Our target was uL23, a protein of the large ribosomal subunit in Archaea. Its site combined hydrophobic helix faces with a neighbouring acidic loop, and the binder was an antibody Fv. Every structure and binding effect here was computed, and none was measured.

The target: MKRTIILEKVKATEKVVRQIETENVLVFVVDRSISKPEIKKEVENVFDVEVQKVRTHTSKNKKIAYVKLKPEFVAADVATKLGVI

The starting binder: VH: EVQLVQSGAEVKKPGASVKVSCKASGYTYTSYGAHWVRQAPGQGLEWIGGIIISDGSTKYRRKFQGRVTMTADTSTSTVYMELSSLRSEDTAVYYCTRLDPISPGNGFYYWGQGTLVTVSS VL: DVQVTQSPSSLSASVGDRVTITCRSSQSLLTFLGVNMLSWYLHKPGKAPQLLIYGASNRASGVPDRFSGSGSGTDFTLTISSLQPEDFATYYCLQHYSYPYTFGQGTKVEIK

Backbone model:
Amino acid sequence: MKRTIILEKVKATEKVVRQIETENVLVFVVDRSISKPEIKKEVENVFDVEVQKVRTHTSKNKKIAYVKLKPEFVAADVATKLGVI
Amino acid sequence: EVQLVQSGAEVKKPGASVKVSCKASGYTYTSYGAHWVRQAPGQGLEWIGGIIISDGSTKYRRKFQGRVTMTADTSTSTVYMELSSLRSEDTAVYYCTRLDPISPGNGFYYWGQGTLVTVSS
Amino acid sequence: DVQVTQSPSSLSASVGDRVTITCRSSQSLLTFLGVNMLSWYLHKPGKAPQLLIYGASNRASGVPDRFSGSGSGTDFTLTISSLQPEDFATYYCLQHYSYPYTFGQGTKVEIK
Repeated sequence: MKRTIILEKVKATEKVVRQIETENVLVFVVDRSISKPEIKKEVENVFDVEVQKVRTHTSKNKKIAYVKLKPEFVAADVATKLGVI
Repeated sequence: EVQLVQSGAEVKKPGASVKVSCKASGYTYTSYGAHWVRQAPGQGLEWIGGIIISDGSTKYRRKFQGRVTMTADTSTSTVYMELSSLRSEDTAVYYCTRLDPISPGNGFYYWGQGTLVTVSS
Repeated sequence: DVQVTQSPSSLSASVGDRVTITCRSSQSLLTFLGVNMLSWYLHKPGKAPQLLIYGASNRASGVPDRFSGSGSGTDFTLTISSLQPEDFATYYCLQHYSYPYTFGQGTKVEIK
């Protein structure tokens, strides 16, 4: 079975922007089958960053991942490269 | 402006060791990893290995496992590669390189000037 | 290990020609984040390699518009739309999807 993560554009709401800036967190919508360790590994590989913590929750058949970067890395810079903000 | 500056050329005899340094400047944040690539005369580019600077963990190409050691000194922004039990086949230009941080799908954007290591009897 | 194979190994071309180089991977390089972990490099004797393309299709900073990358999964292409005198060099693809990272064997582009 082919697992595919669709990076959906997260609309830049005031709350999302605040989380990125104050909590150093990136937000992704991922397939429900993707585990926290897999999310950590792929984010670290794709962006060349270190991940401190991954939180997930499932809502309406979607898994939303909150990926906190270690302090040495700036989530806002990654969000800018993605065009989210 | 990011620069990677490597130590100078080395001439070694077979069986010796060489330690090449790579100092980064102009970098405001620690990147995830540093890597070493070589090119022997008449050959293509060959990845040797890499080191995660923050925790010192390493990955090496199998053919170098047991002969290569990569280390990082974060206080001086310097990474090192030591290659032991040198053979004539290890004659090459050795490059340090780093990925472009945060760019999706990142590539080796930053390169040192190269260090020629010559192994001859 | 993931292997990447370039084609051709060498080619002769004239200034102004369109040049196409292919890189084929033994495994898919497409991550579940939708990013292909393949990059292209230019290398001239006596100089460090230069990144041209990252993520299969993104031009690195300072790289002229005549360079473009395409493909996904296992098959990738570097295109030089109009070859310039400074483009005679050896070109390499690199997979950095998984360790050990591996370069293609290189493609030497020579003046005709």

Numbering ran sequentially along each chain. Initially, the light-chain CDR1 lay against target E42, V43 and V46, while the heavy-chain loops covered target F47, D48, E50 and K81. Each candidate was compared with the parent sequence, the best design up to that point, and its edits were kept only if it ranked higher.

Honestly, the heavy-chain S54->G, light-chain F32->R candidate looked like a step backward in the prediction. The serine had hydrogen-bonded to target E50, and the phenylalanine had nestled against target I5, I34 and I39. The candidate could not be placed reliably, but losing a hydroxyl or putting a charge among isoleucines could each have hurt.

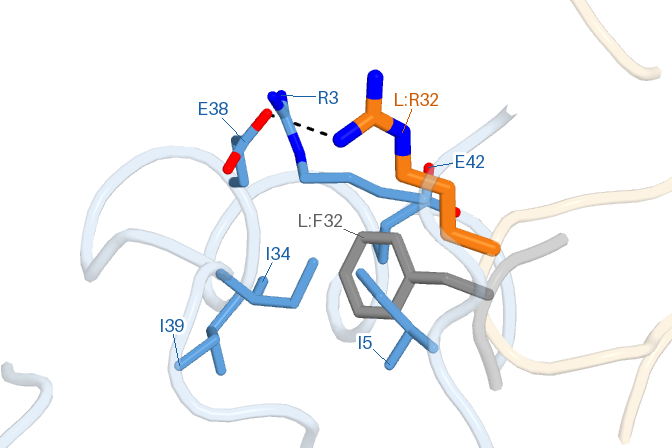
Light-chain F32->R, with the old side chain gray, the new one orange, and target residues including I5, I34 and I39 blue. In every panel, a dashed line is a polar contact in that particular model; the text counts only contacts that most of the models share.

We assessed heavy-chain S31->G with light-chain L33->R; the binder was predicted to underperform the parent sequence. The serine had only grazed target D48, whereas the leucine had rested on target V43 and V46. No dependable pose emerged, though arginine on that greasy surface seemed the likelier problem.

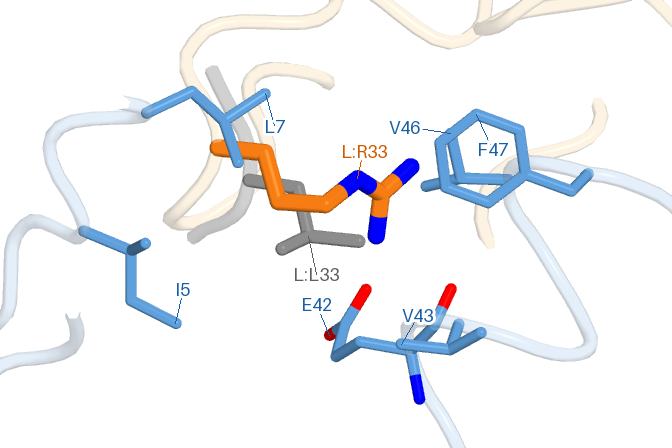
Light-chain L33->R, overlaid on the parent pose near target V43, V46 and F47.

If heavy-chain Y29->L and light-chain T31->I were introduced, binding was expected to weaken. The tyrosine had made no lasting contact, while the threonine had sat against target E42 and V46. A bulkier, nonpolar group might have fitted poorly beside the glutamate, but the new arrangement was uncertain.

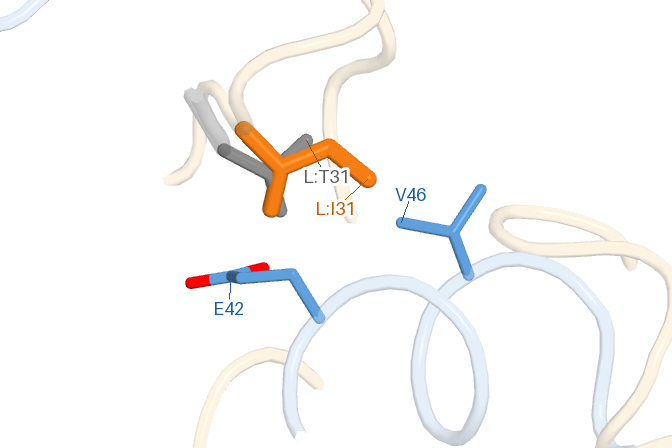
Light-chain T31->I, overlaid on the parent pose beside target E42 and V46.

For the heavy-chain P104->I, light-chain M37->N candidate, modelled binding probably deteriorated. The proline had touched target F47, and the methionine target N45 and V46. Without a trustworthy pose, a looser heavy-chain loop and a shorter, polar light-chain residue both remained possible causes.

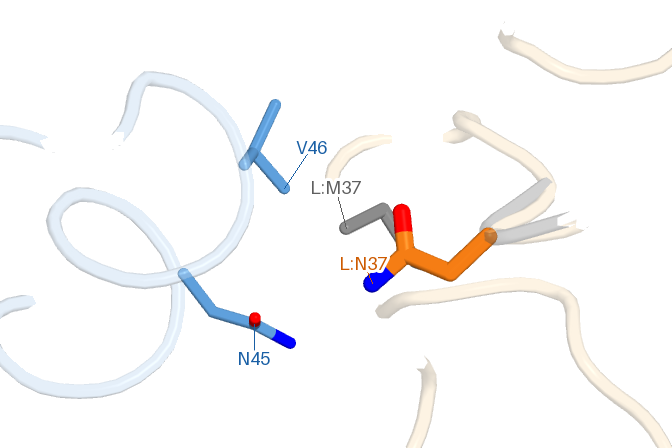
Light-chain M37->N, overlaid on the parent pose beside target N45 and V46.

Heavy-chain S103->T was worth a look, because it improved predicted binding. This CDR3 serine had merely brushed target V46 and K81; threonine hydrogen-bonded to K81, perhaps because its methyl group helped orient the hydroxyl. Heavy-chain Y29 also gained contacts with target F73 and D77. The edit entered the parent sequence.

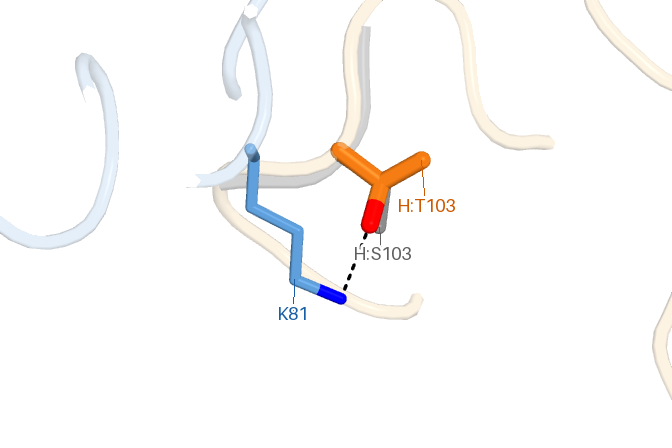
Heavy-chain S103->T beside target K81.

For the heavy-chain P101->L, light-chain Y97->L candidate, the interface was predicted to bind far worse. The proline had leaned on target D48, and the tyrosine had hydrogen-bonded to target E42 and, through its backbone, N45. The new complex was unresolved. Proline restricts the backbone, so replacing it might have disturbed the heavy-chain CDR3.

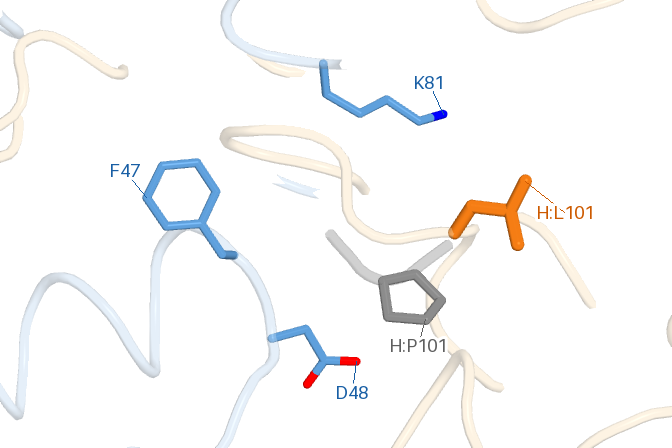
Heavy-chain P101->L with target F47, D48 and K81.

Honestly, heavy-chain Y29->W with light-chain Y97->L looked like a wash in the model. Tryptophan lost the contacts with target F73 and D77, while leucine dropped the bond to target E42 but kept the backbone bond to N45. Tolerance of that leucine here pointed toward heavy-chain P101->L as the main trouble before.

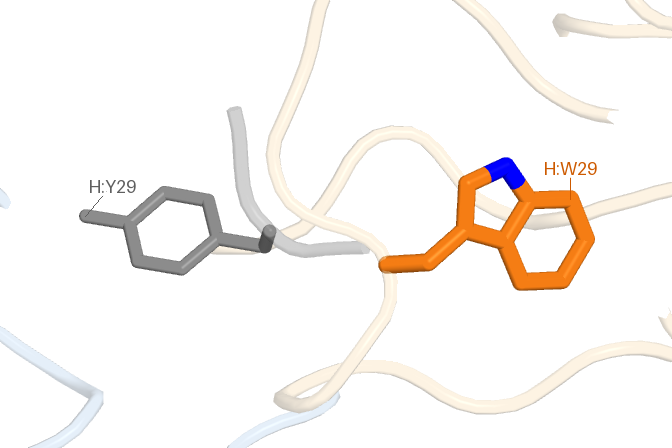
Heavy-chain Y29->W, with the parent overlaid on the new pose and no target residue near enough to draw.

We assessed heavy-chain Y29->F with light-chain Y97->H; the modelled binder underperformed the parent sequence. Again the contacts with target F73, D77 and E42 went, and the backbone bond to N45 stayed. The contacts did not explain why this pair fared worse than the previous one.

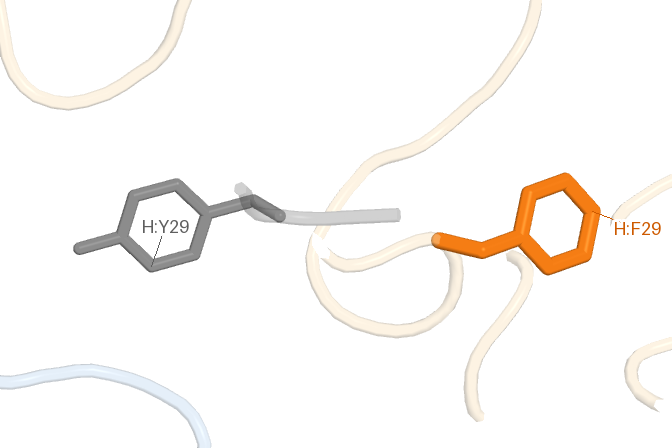
Heavy-chain Y29->F, with the parent overlaid on the new pose and no target residue within drawing range.

If heavy-chain Y32->R and I102->G were introduced, binding was expected to improve greatly. In CDR1, arginine kept the tyrosine's contacts with target D48, V49 and E50, gave up F73, and reached E44 with a salt bridge and a hydrogen bond to its backbone. In CDR3, glycine shed the isoleucine's packing against target D77, V78 and K81 but kept the backbone bond to F47. Nearby, heavy-chain P101 and N106 gained hydrogen bonds to target K81 and V46, respectively.

A positive charge plausibly suited the acidic patch, and glycine may have let the loop settle, though their contributions could not be separated. Both edits were carried forward.

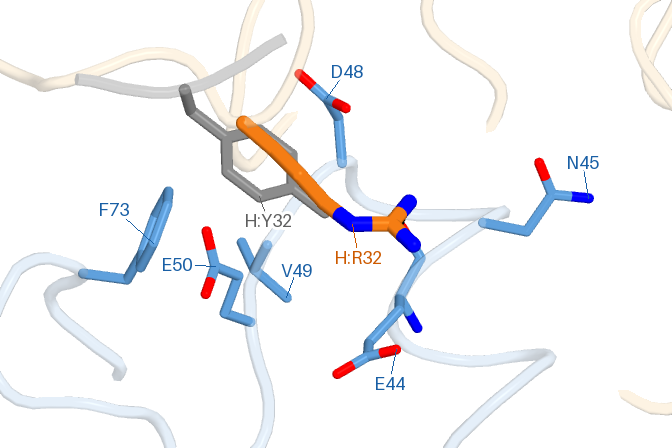
Heavy-chain Y32->R with target E44, D48, V49 and E50.

For the heavy-chain L99->Y and T103->L candidate, predicted binding probably persisted unchanged. Tyrosine lay against target D48 much as leucine had, while the new leucine at 103 replaced the hydrogen bond to target K81 with packing. That bond seemed dispensable in this setting.

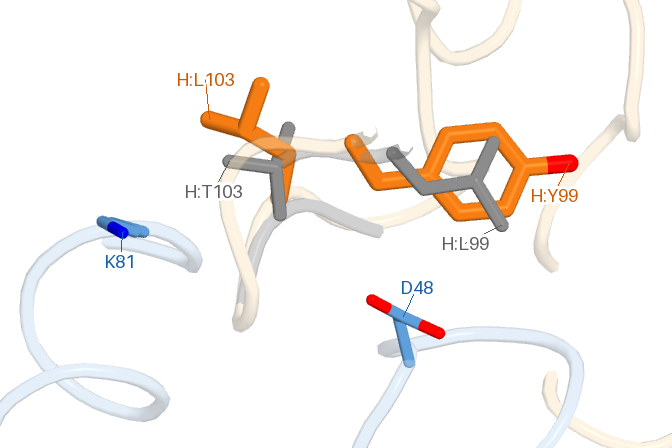
Heavy-chain T103->L and L99->Y with target D48 and K81.

Heavy-chain Y29->R with light-chain L33->Y was worth a look, though it hardly moved computed binding. Arginine gave a by then idle position a salt bridge to target D77. The light-chain tyrosine added packing against target I5, L7 and F47, but lost V43 and a backbone bond to L7. Heavy-chain CDR3 also lost hydrogen bonds, so gains and losses may have cancelled.

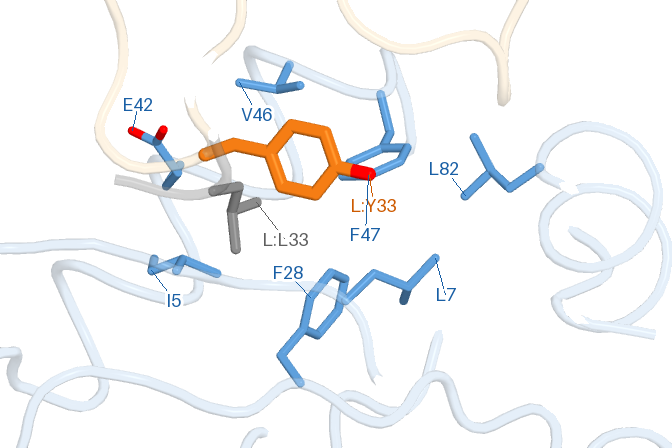
Light-chain L33->Y among target I5, L7, F28, V46 and F47.

For heavy-chain Y29->W alone, the modelled interface bound about the same. Neither ring held a steady contact with the target, so the larger one apparently had little to offer.

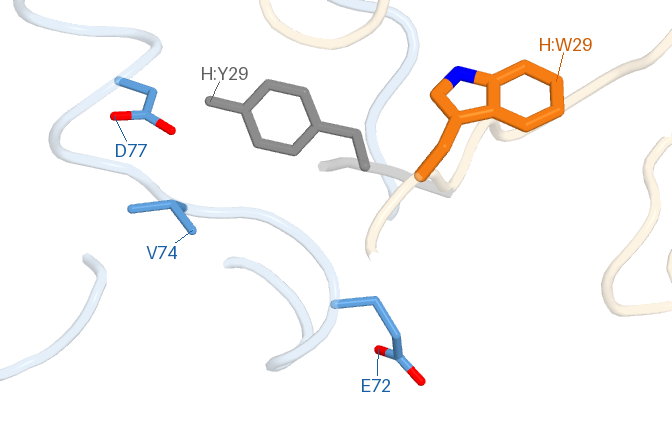
Heavy-chain Y29->W with target E72, V74 and D77.

Honestly, the heavy-chain P104->R candidate looked like a wash by prediction. Arginine lay against target F47 and L82 as proline had, presumably using its aliphatic stem. Proline thus seemed unnecessary here, shifting suspicion for the earlier setback toward light-chain M37->N without clearing heavy-chain P104->I.

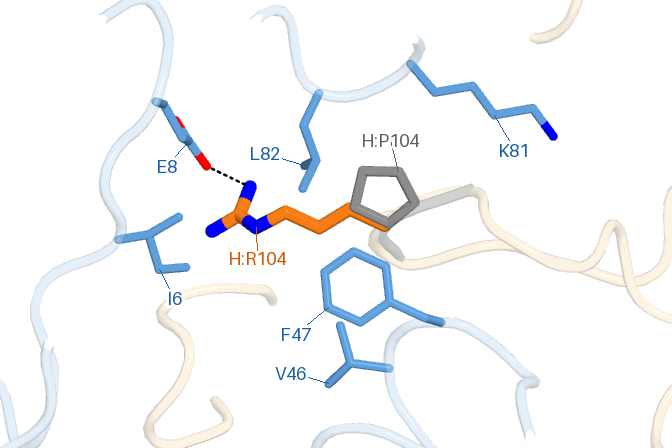
Heavy-chain P104->R with target residues including F47, K81 and L82.

We assessed heavy-chain T103->S with light-chain F32->I; the binder was predicted to perform like the parent sequence. Serine lost the hydrogen bond to target K81. Isoleucine covered less of the target than phenylalanine, but kept I34 and E42 and added a backbone bond to I5, which may have compensated.

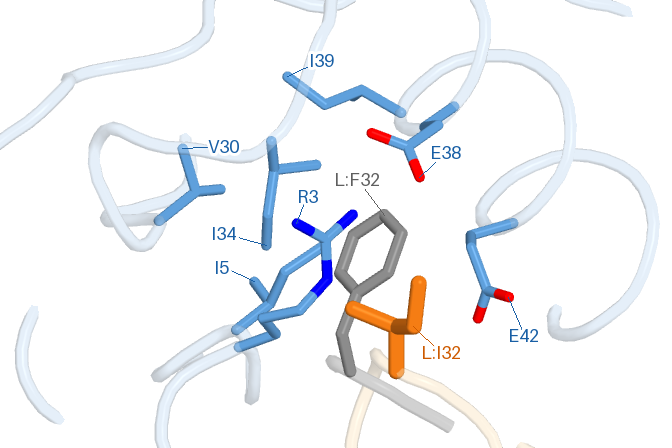
Light-chain F32->I with target I5, I34 and E42.

If heavy-chain L99->G and light-chain F32->L were introduced, binding was expected to improve. Glycine nearly let go of target D48, while heavy-chain R32 and G33 gained backbone hydrogen bonds to it, suggesting that removing bulk let CDR1 approach. The light-chain leucine kept target I5, I34 and E42 but released V30, E38 and I39. Heavy-chain T103 lost its bond to target K81. Neither edit was tested alone, and both joined the parent sequence.

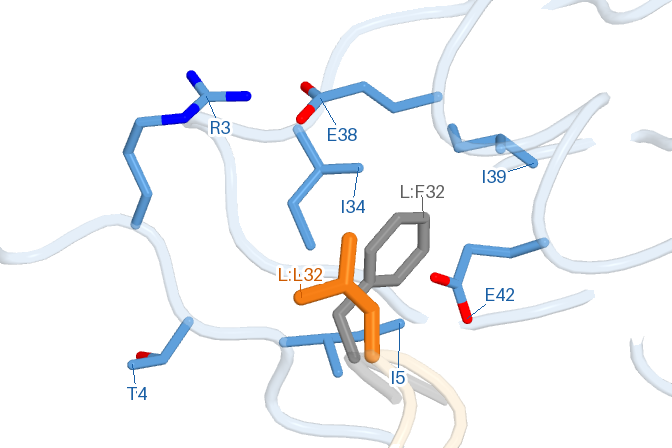
Light-chain F32->L with target I5, I34, E38, I39 and E42.

For the heavy-chain S31->F, light-chain L32->F candidate, computed binding probably stayed about level. The heavy-chain phenylalanine only skimmed target F73, as serine had. The restored light-chain ring regained target V30, E38 and I39 but lost I5. This hinted that heavy-chain L99->G had mattered more in the preceding pair.

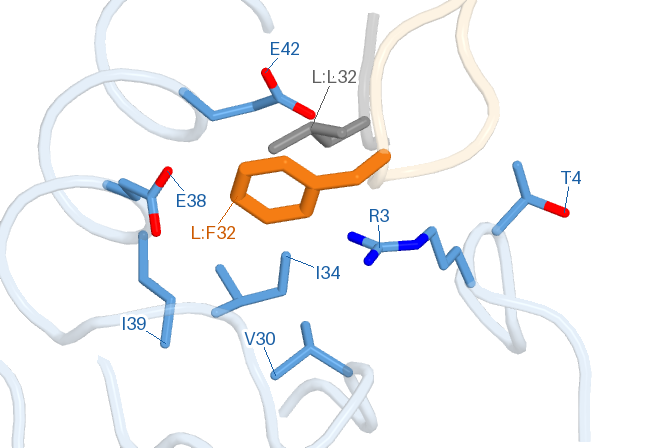
Light-chain L32->F with target V30, I34, E38, I39 and E42.

So the best design carried heavy-chain Y32->R, L99->G, I102->G and S103->T, plus light-chain F32->L. It was predicted to bind far better than the start, with a confidently modelled interface.

Its sequence: VH: EVQLVQSGAEVKKPGASVKVSCKASGYTYTSRGAHWVRQAPGQGLEWIGGIIISDGSTKYRRKFQGRVTMTADTSTSTVYMELSSLRSEDTAVYYCTRGDPGTPGNGFYYWGQGTLVTVSS VL: DVQVTQSPSSLSASVGDRVTITCRSSQSLLTLLGVNMLSWYLHKPGKAPQLLIYGASNRASGVPDRFSGSGSGTDFTLTISSLQPEDFATYYCLQHYSYPYTFGQGTKVEIK

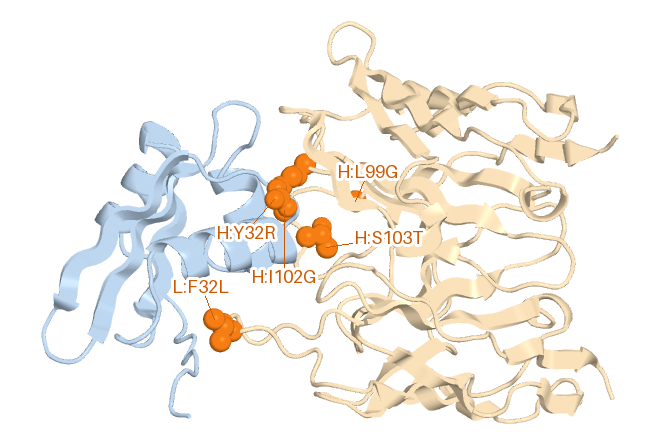
The whole final complex, with the target pale blue, the binder pale orange and side chains that differ from the start as orange spheres.

What did this target want from a binder? At the acidic patch, the predictions favored arginine at heavy-chain 32, paired with target E44, alongside glycines at heavy-chain 99 and 102 and backbone hydrogen bonds to target V46, F47 and D48. The favored design also kept a hydroxyl at heavy-chain 54 for target E50, and heavy-chain D100 and P101 for target K81. Threonine at heavy-chain 103 helped early but later seemed replaceable, and larger side chains at heavy-chain 29, 31 and 104 brought no evident gain.

On the hydrophobic face, the predictions favored leucine, isoleucine or phenylalanine at light-chain 32 and leucine or tyrosine at 33, with light-chain T31, V35 and M37 around target V46. They argued against arginine at light-chain 32 or 33, isoleucine at light-chain 31, asparagine at light-chain 37, histidine at light-chain 97 and, above all, leucine in place of heavy-chain P101, although each of those warnings came from paired edits.